# Nanobody mutations at the interface with YoeB

Target, the endoribonuclease YoeB from Acaryochloris: MSKRKSNISDQPLTVFRRYANLSPQFREDLKALAQTEPKLYDRTWVIIDNTLEDPFKGIGKPEPLKHIGSDIWSRRLSHEHRIVYVVRDERIDFIQAKYHY

Starting nanobody (VHH): QVQLQESGGGLVQPGGSLRLSCAASGFNVYNYDMYWVRQAPGEGREWVSVILPNDDTKYYADSVKGRFTIARDNVKNTLYLLMDSLKSDDTAVYYCAASKSFKLKVEDFDHWGQGTQVTVSS

Modelled complex:
């Protein structure tokens, strides 16, 4: 039996549709952005939607936090803010969107 | 003012269990990102686990998932690491750390304890 490549890219046994889980800190960050940085608020939602489509590629130069683990990632929201999220089997946990001192 | 003090380390055989404690003063452990970090001899510091402020969401390094549990007691203002199924690779000094916001690098954490030695040896 020869090895065929016709099936390599088509191997989902189950279609996963992850939902967003917004942590309490992330919700506070959204509230603050809506009040003071409306363009970043809009971009946050664009990044959330893009992350749900593909948590590993897309907007904001997604990078894993390798020193922590392969499931924790960040995307750039602005020059000073990053969206930090965790990829789980059935959901994505959004942890924060603003830098906090 | 802020102080973190670890305890509970020691010598244990492979497959054994330990509970580490980190007593905190000067802040409330419920309101901070609380971390466990370890450092094996001759190696850099390795993040182990975090528990998030205000919602008890927990994350673990891949090397410890399913074996370690992070927890906190808000009444005693104490962070715990429950370690099961210990392996020789878990031998390290374990540090408690805290930060007001989630930090991307361990060197950016705001407060550190002094560490407690865990040795897994037969």

The site on YoeB combines hydrophobic strand residues (Ile72, Val84, Val86, Ile95) with a loop running from Leu65 to Asp71, helix residues Pro24 and Gln25, and the tail around His100. Numbering is sequential along each chain and follows no antibody scheme. All structures and outcomes here are computed rather than measured, so real binding may differ. Each mutant is made from, and compared with, the working design, the best one so far.

## Leu52Tyr/Phe102Leu/Leu104His

Q: What follows from changing these three hydrophobic binder residues together?

A: The mutant is predicted to bind far worse. Originally, Leu52 in CDR2 meets target Ile95, while in CDR3 Phe102 meets target Ile68 and Val84, and Leu104 target Leu65. The mutant cannot be placed reliably, and no single mutation can be blamed.

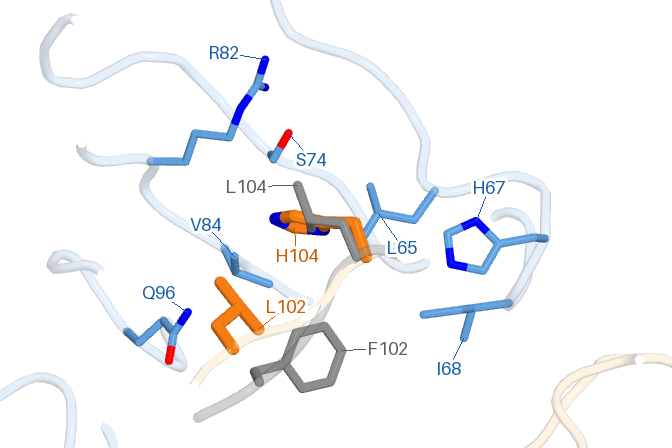
Phe102Leu and Leu104His are overlaid on the earlier pose near target Leu65, Ile68 and Val84, with old side chains gray, new ones orange and target residues blue. Throughout, dashed lines are the polar contacts of just the one model drawn; the text counts only contacts that most of the models share.

## Phe102Ser/Leu104Ile/Lys105Tyr

Q: How does this CDR3 combination fare?

A: It is expected to reduce affinity sharply. Lys105 only grazes target His67, whereas serine at 102 removes a ring lying against target Ile68 and Val84. Lost packing is plausible, though the new pose is uncertain.

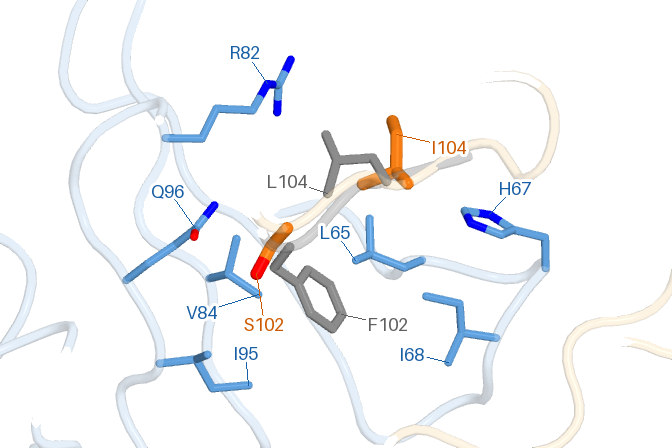
Leu104Ile and Phe102Ser are superimposed on the earlier pose beside target Leu65, Ile68 and Val84.

## Asp55Phe/Ser101Gly/Val106Asp

Q: What if CDR2 gains a ring while CDR3 gains glycine and aspartate?

A: These mutations are predicted to impair binding. Beforehand, Asp55 rests on target Pro24, Ser101 hydrogen-bonds to the backbone of target His100, and Val106 skims target His67. No dependable pose shows which change matters.

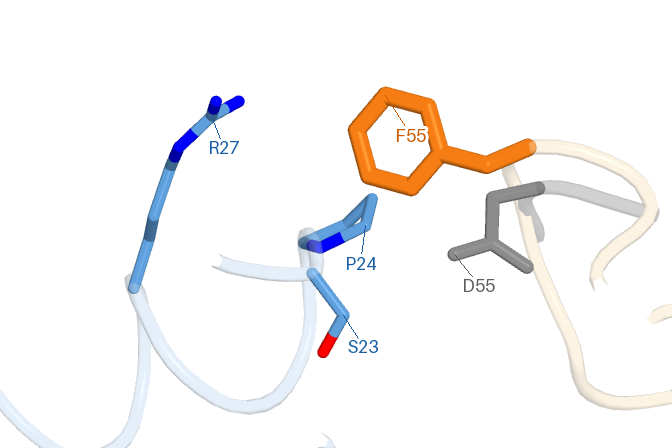
Asp55Phe is laid over the earlier pose near target Ser23, Pro24 and Arg27.

## Thr57Asn/Phe102Met/Lys105Arg

Q: What happens when each residue keeps its broad chemical class?

A: The combination is predicted to be deleterious, with an unresolved pose. Thr57 and Lys105 have little contact with YoeB, so suspicion falls on trading the rigid Phe102 ring for a flexible chain.

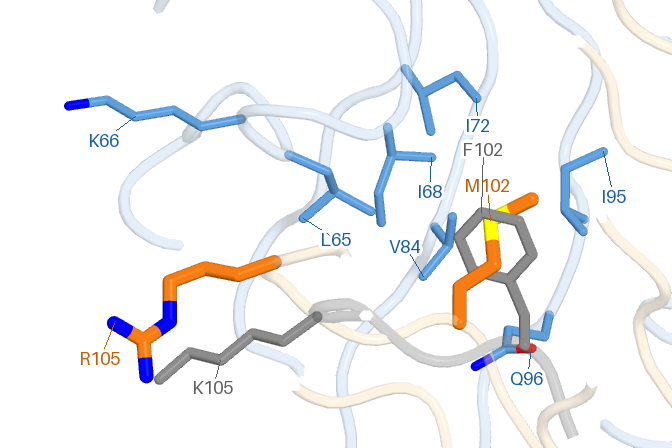
Phe102Met and Lys105Arg appear with target Lys66, Ile68 and Val84.

## Leu52Ile/Asp55Val/Leu104Asn

Q: How do two beta-branched CDR2 residues combine with an amide at 104?

A: This mutant is predicted to bind worse. The original residues touch target Ile95, Pro24 and Leu65, respectively. Polar asparagine may suit Leu65 poorly, but there is no trustworthy pose to confirm it.

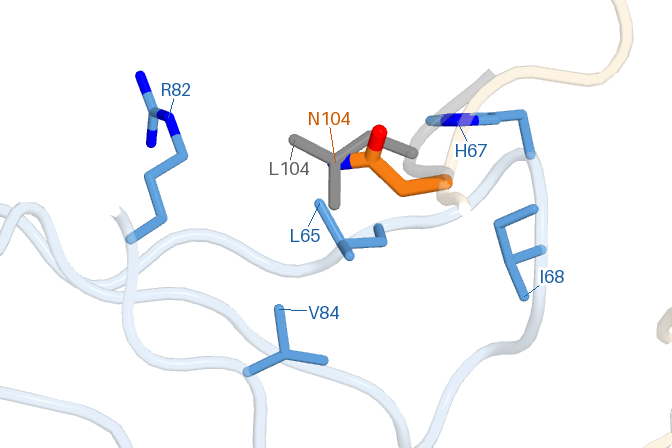
Leu104Asn is shown near target Leu65, His67 and Ile68.

## Asp55Met/Thr57His/Phe102Asn

Q: What does an amide at 102 do alongside two larger CDR2 residues?

A: Together they are expected to reduce affinity. Asparagine probably cannot replace the ring against target Ile68 and Val84, although the change beside target Pro24 may also contribute. The new contacts remain unclear.

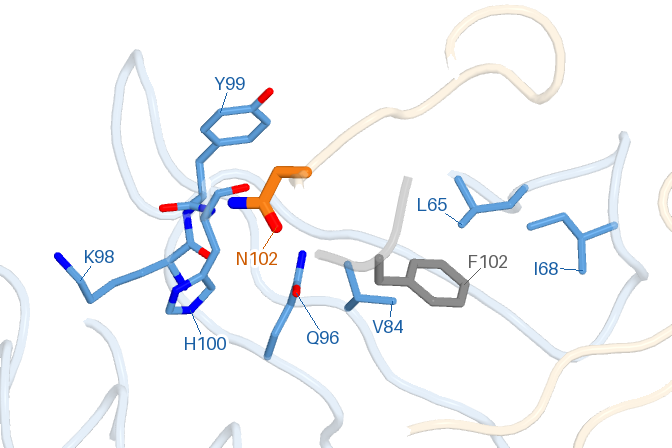
Phe102Asn is overlaid on the earlier pose with target Ile68, Val84 and Gln96.

## Lys103Asn

Q: What if one CDR3 lysine becomes a neutral amide?

A: This is predicted to impair binding severely, leaving no reliable pose. Lys103 hydrogen-bonds to target Tyr99; asparagine can also donate hydrogen bonds but may lack the necessary reach or charge.

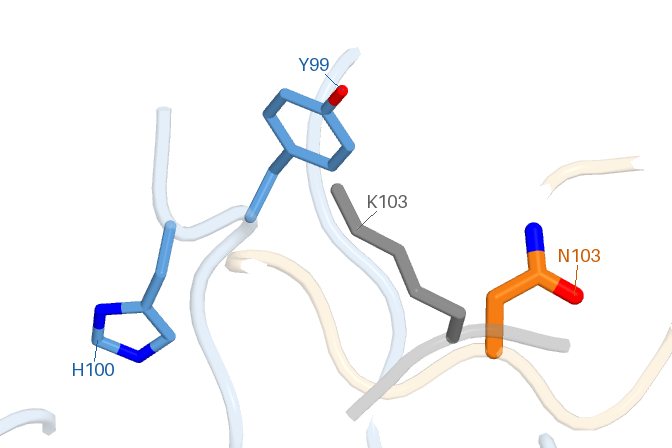
Lys103Asn is drawn beside target Tyr99 and His100.

## Leu104Thr

Q: How does a smaller, partly polar residue fare at 104?

A: It is predicted to be roughly neutral and is not kept. The backbone hydrogen bond to target His67 disappears, but threonine still touches target Leu65, suggesting that a full leucine is unnecessary.

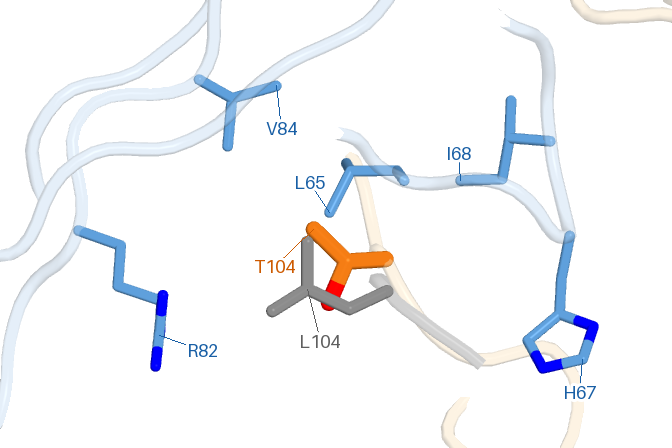
Leu104Thr appears with target Leu65, His67 and Val84.

## Lys103Asp

Q: What does reversing the charge at 103 do?

A: The mutant is predicted to bind much worse and has no settled pose. Like asparagine, aspartate is short and lacks the amino group that lysine offers target Tyr99. Length, positive charge or both seem important.

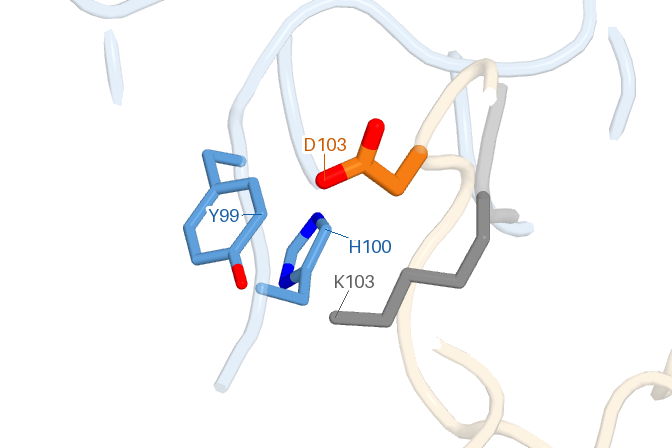
Lys103Asp is superimposed on the earlier pose near target Tyr99 and His100.

## Leu52Ala

Q: What happens when this CDR2 side chain becomes a methyl group?

A: The mutation is predicted to be deleterious. Alanine is probably too short to reproduce leucine's packing against target Ile95, though its placement is uncertain.

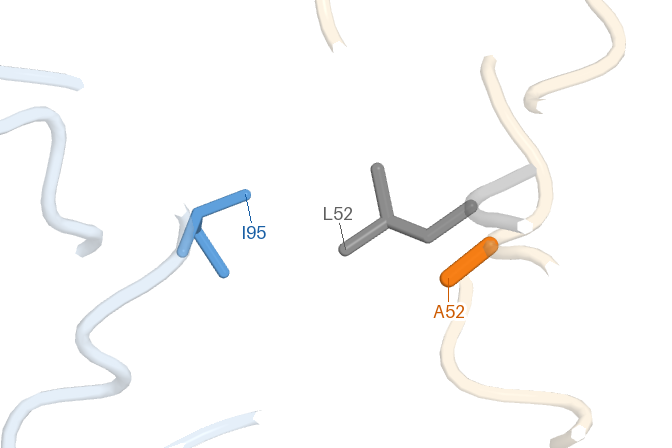
Leu52Ala is shown with target Ile95.

## Phe102Tyr

Q: How does adding one hydroxyl at 102 affect the design?

A: It is expected to reduce affinity greatly. Phenylalanine lies against target Ile68 and Val84, where a hydroxyl might clash or be buried without a partner. No convincing pose distinguishes these possibilities.

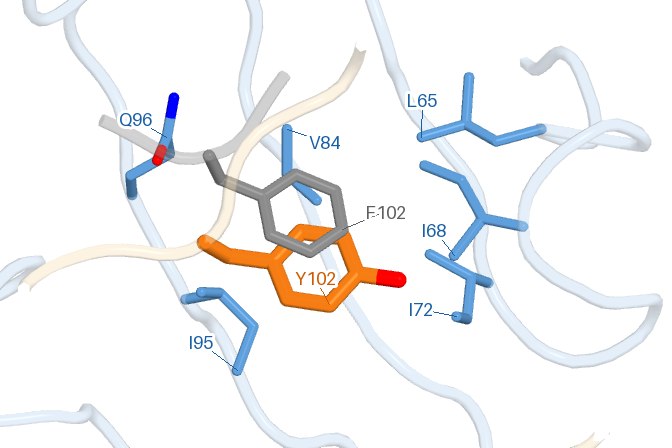
Phe102Tyr is drawn among target Ile68, Val84 and Ile95.

## Leu52Phe/Tyr59Phe/Phe102Ile

Q: What comes of these three nonpolar replacements?

A: They are predicted to impair binding, so the starting nanobody remains the working design. Tyr59 covers target Ile72, Val86 and Ile95 and hydrogen-bonds to target Asp93; phenylalanine lacks its hydroxyl. With two other packing residues reshaped and the pose unclear, the causes cannot be separated.

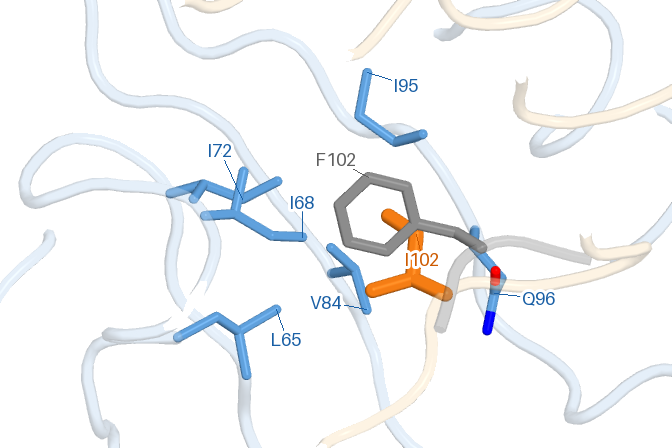
Phe102Ile appears near target Ile68, Val84 and Ile95.

## Lys58Ser/Ser101Asn/Leu104Thr

Q: What comes of three polar replacements across CDR2 and CDR3?

A: This mutant is predicted to bind far better and becomes the working design. Asn101 still touches target His100 but hydrogen-bonds to target Gln25 instead of the His100 backbone. Thr104 retains leucine's contacts and adds target Val84, while position 58 still only brushes target Arg88.

Elsewhere, binder Tyr59 and Asp62 gain packing against target Asp93 and Gly69, while binder Leu52 and Asp55 lose theirs. Since Leu104Thr alone is about neutral, the Asn101 bond is a plausible contributor, though never tested separately.

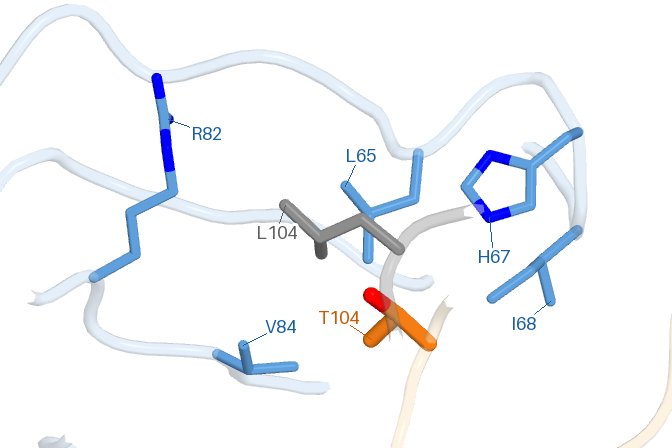
Leu104Thr is shown beside target Leu65, His67 and Val84.

## Pro53Ala

Q: What if the CDR2 proline becomes alanine?

A: This is predicted to improve binding greatly and is carried forward. Proline makes no consistent contact, and alanine scarcely reaches target Pro24. However, its neighbours Leu52 and Asp55 regain their packing against target Ile95 and Pro24. Removing proline's backbone constraint may let the loop settle.

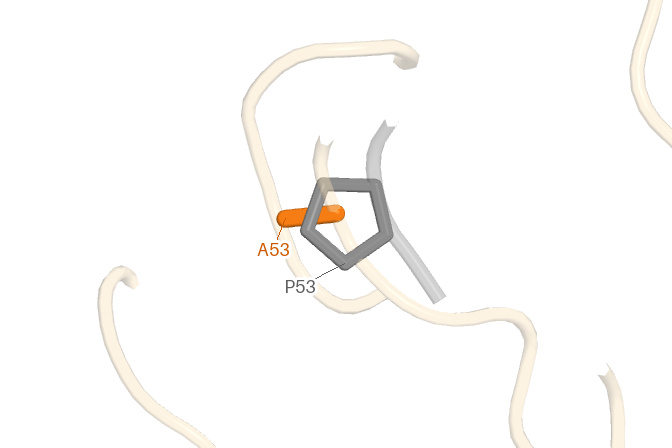
Pro53Ala is shown with no target residue near enough to draw.

## Asp55Tyr

Q: How does an aromatic residue at 55 fare on its own?

A: It is predicted to be strongly deleterious. Tyrosine keeps the contact with target Pro24, adds target Ser23 and hydrogen-bonds to target Asn21. These added contacts do not explain the outcome.

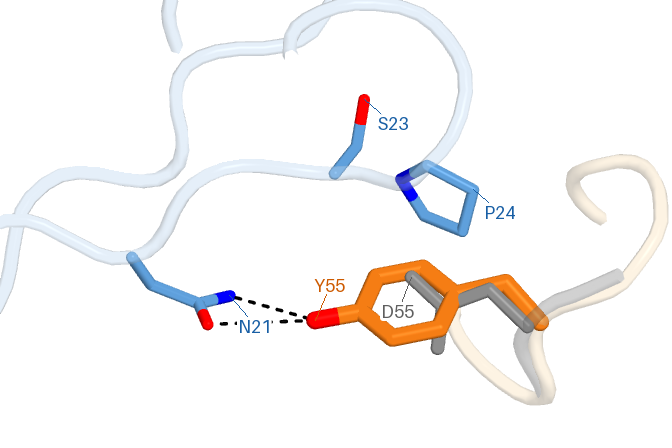
Asp55Tyr appears with target Asn21, Ser23 and Pro24.

## Ala53Tyr/Phe102Ile/Thr104Ile

Q: What does tyrosine at 53 do alongside two CDR3 isoleucines?

A: The trio is expected to reduce affinity markedly. Tyr53 reaches target Gln25. Phe102 now rests on target Ile95, and isoleucine adds target Val84. Position 104 leaves target Leu65 and Ile68 for Arg82. Binder Asn101 and Lys103 switch hydrogen-bond partners, losing the bond to target Gln25, which suggests a less favorable CDR3 arrangement.

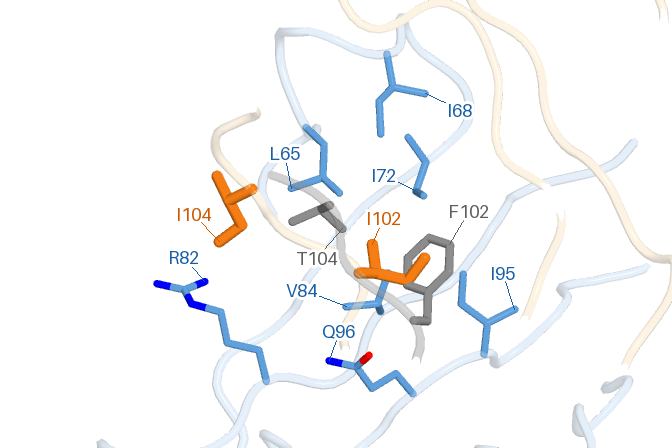
Phe102Ile and Thr104Ile are drawn with target Leu65, Arg82, Val84 and Ile95.

## Phe102Met

Q: What does methionine at 102 do by itself?

A: The mutant is predicted to bind far worse and is set aside. Methionine keeps the backbone hydrogen bond to target Gln96 but meets target Val84 instead of Ile95. The pose shifts: despite some new contacts, binder Tyr59 loses target Ile95, and binder Asp62 loses target Gly69 and its bond to the Ser70 backbone. The ring may help orient the whole nanobody.

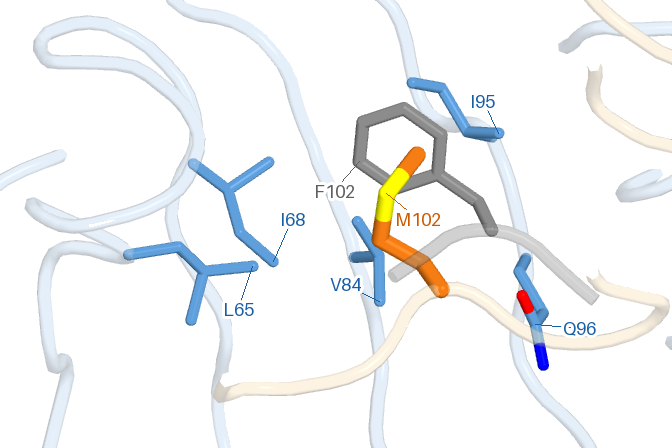
Phe102Met is shown near target Val84, Ile95 and Gln96, with the old binder overlaid on the new pose.

## What YoeB wants from a binder

The best design overall, Pro53Ala/Lys58Ser/Ser101Asn/Leu104Thr, is predicted to bind far better than the start: QVQLQESGGGLVQPGGSLRLSCAASGFNVYNYDMYWVRQAPGEGREWVSVILANDDTSYYADSVKGRFTIARDNVKNTLYLLMDSLKSDDTAVYYCAASKNFKTKVEDFDHWGQGTQVTVSS

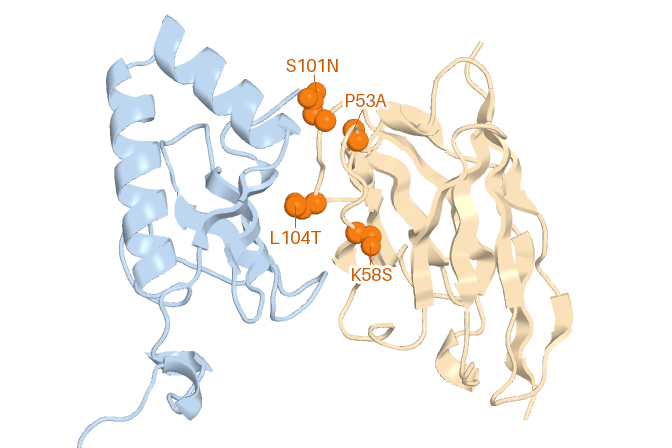
The final complex shows YoeB in pale blue and the nanobody in pale orange, with side chains that differ from the start as orange spheres.

In CDR3, the predictions favor phenylalanine at 102 against the target's hydrophobic strands and a long, positive lysine at 103 near target Tyr99 and His100. Threonine suffices at 104 beside target Leu65 and Ile68, and is favored together with Ser58 and Asn101, which hydrogen-bonds to target Gln25.

In CDR2, they favor leucine at 52 against target Ile95, alanine over proline at 53, and aspartate at 55 beside target Pro24. Binder Tyr59 combines hydrophobic packing with a hydrogen bond to target Asp93. The framework also contributes contacts, untested by mutation: Trp47 against target Ile68, Asp62 bonded to target Ser70, and Lys65 in a salt bridge with target Asp71.

The predictions argue against replacing binder Phe102, even with tyrosine or methionine, putting short polar residues at 103, trimming Leu52 to alanine, or placing tyrosine at 55.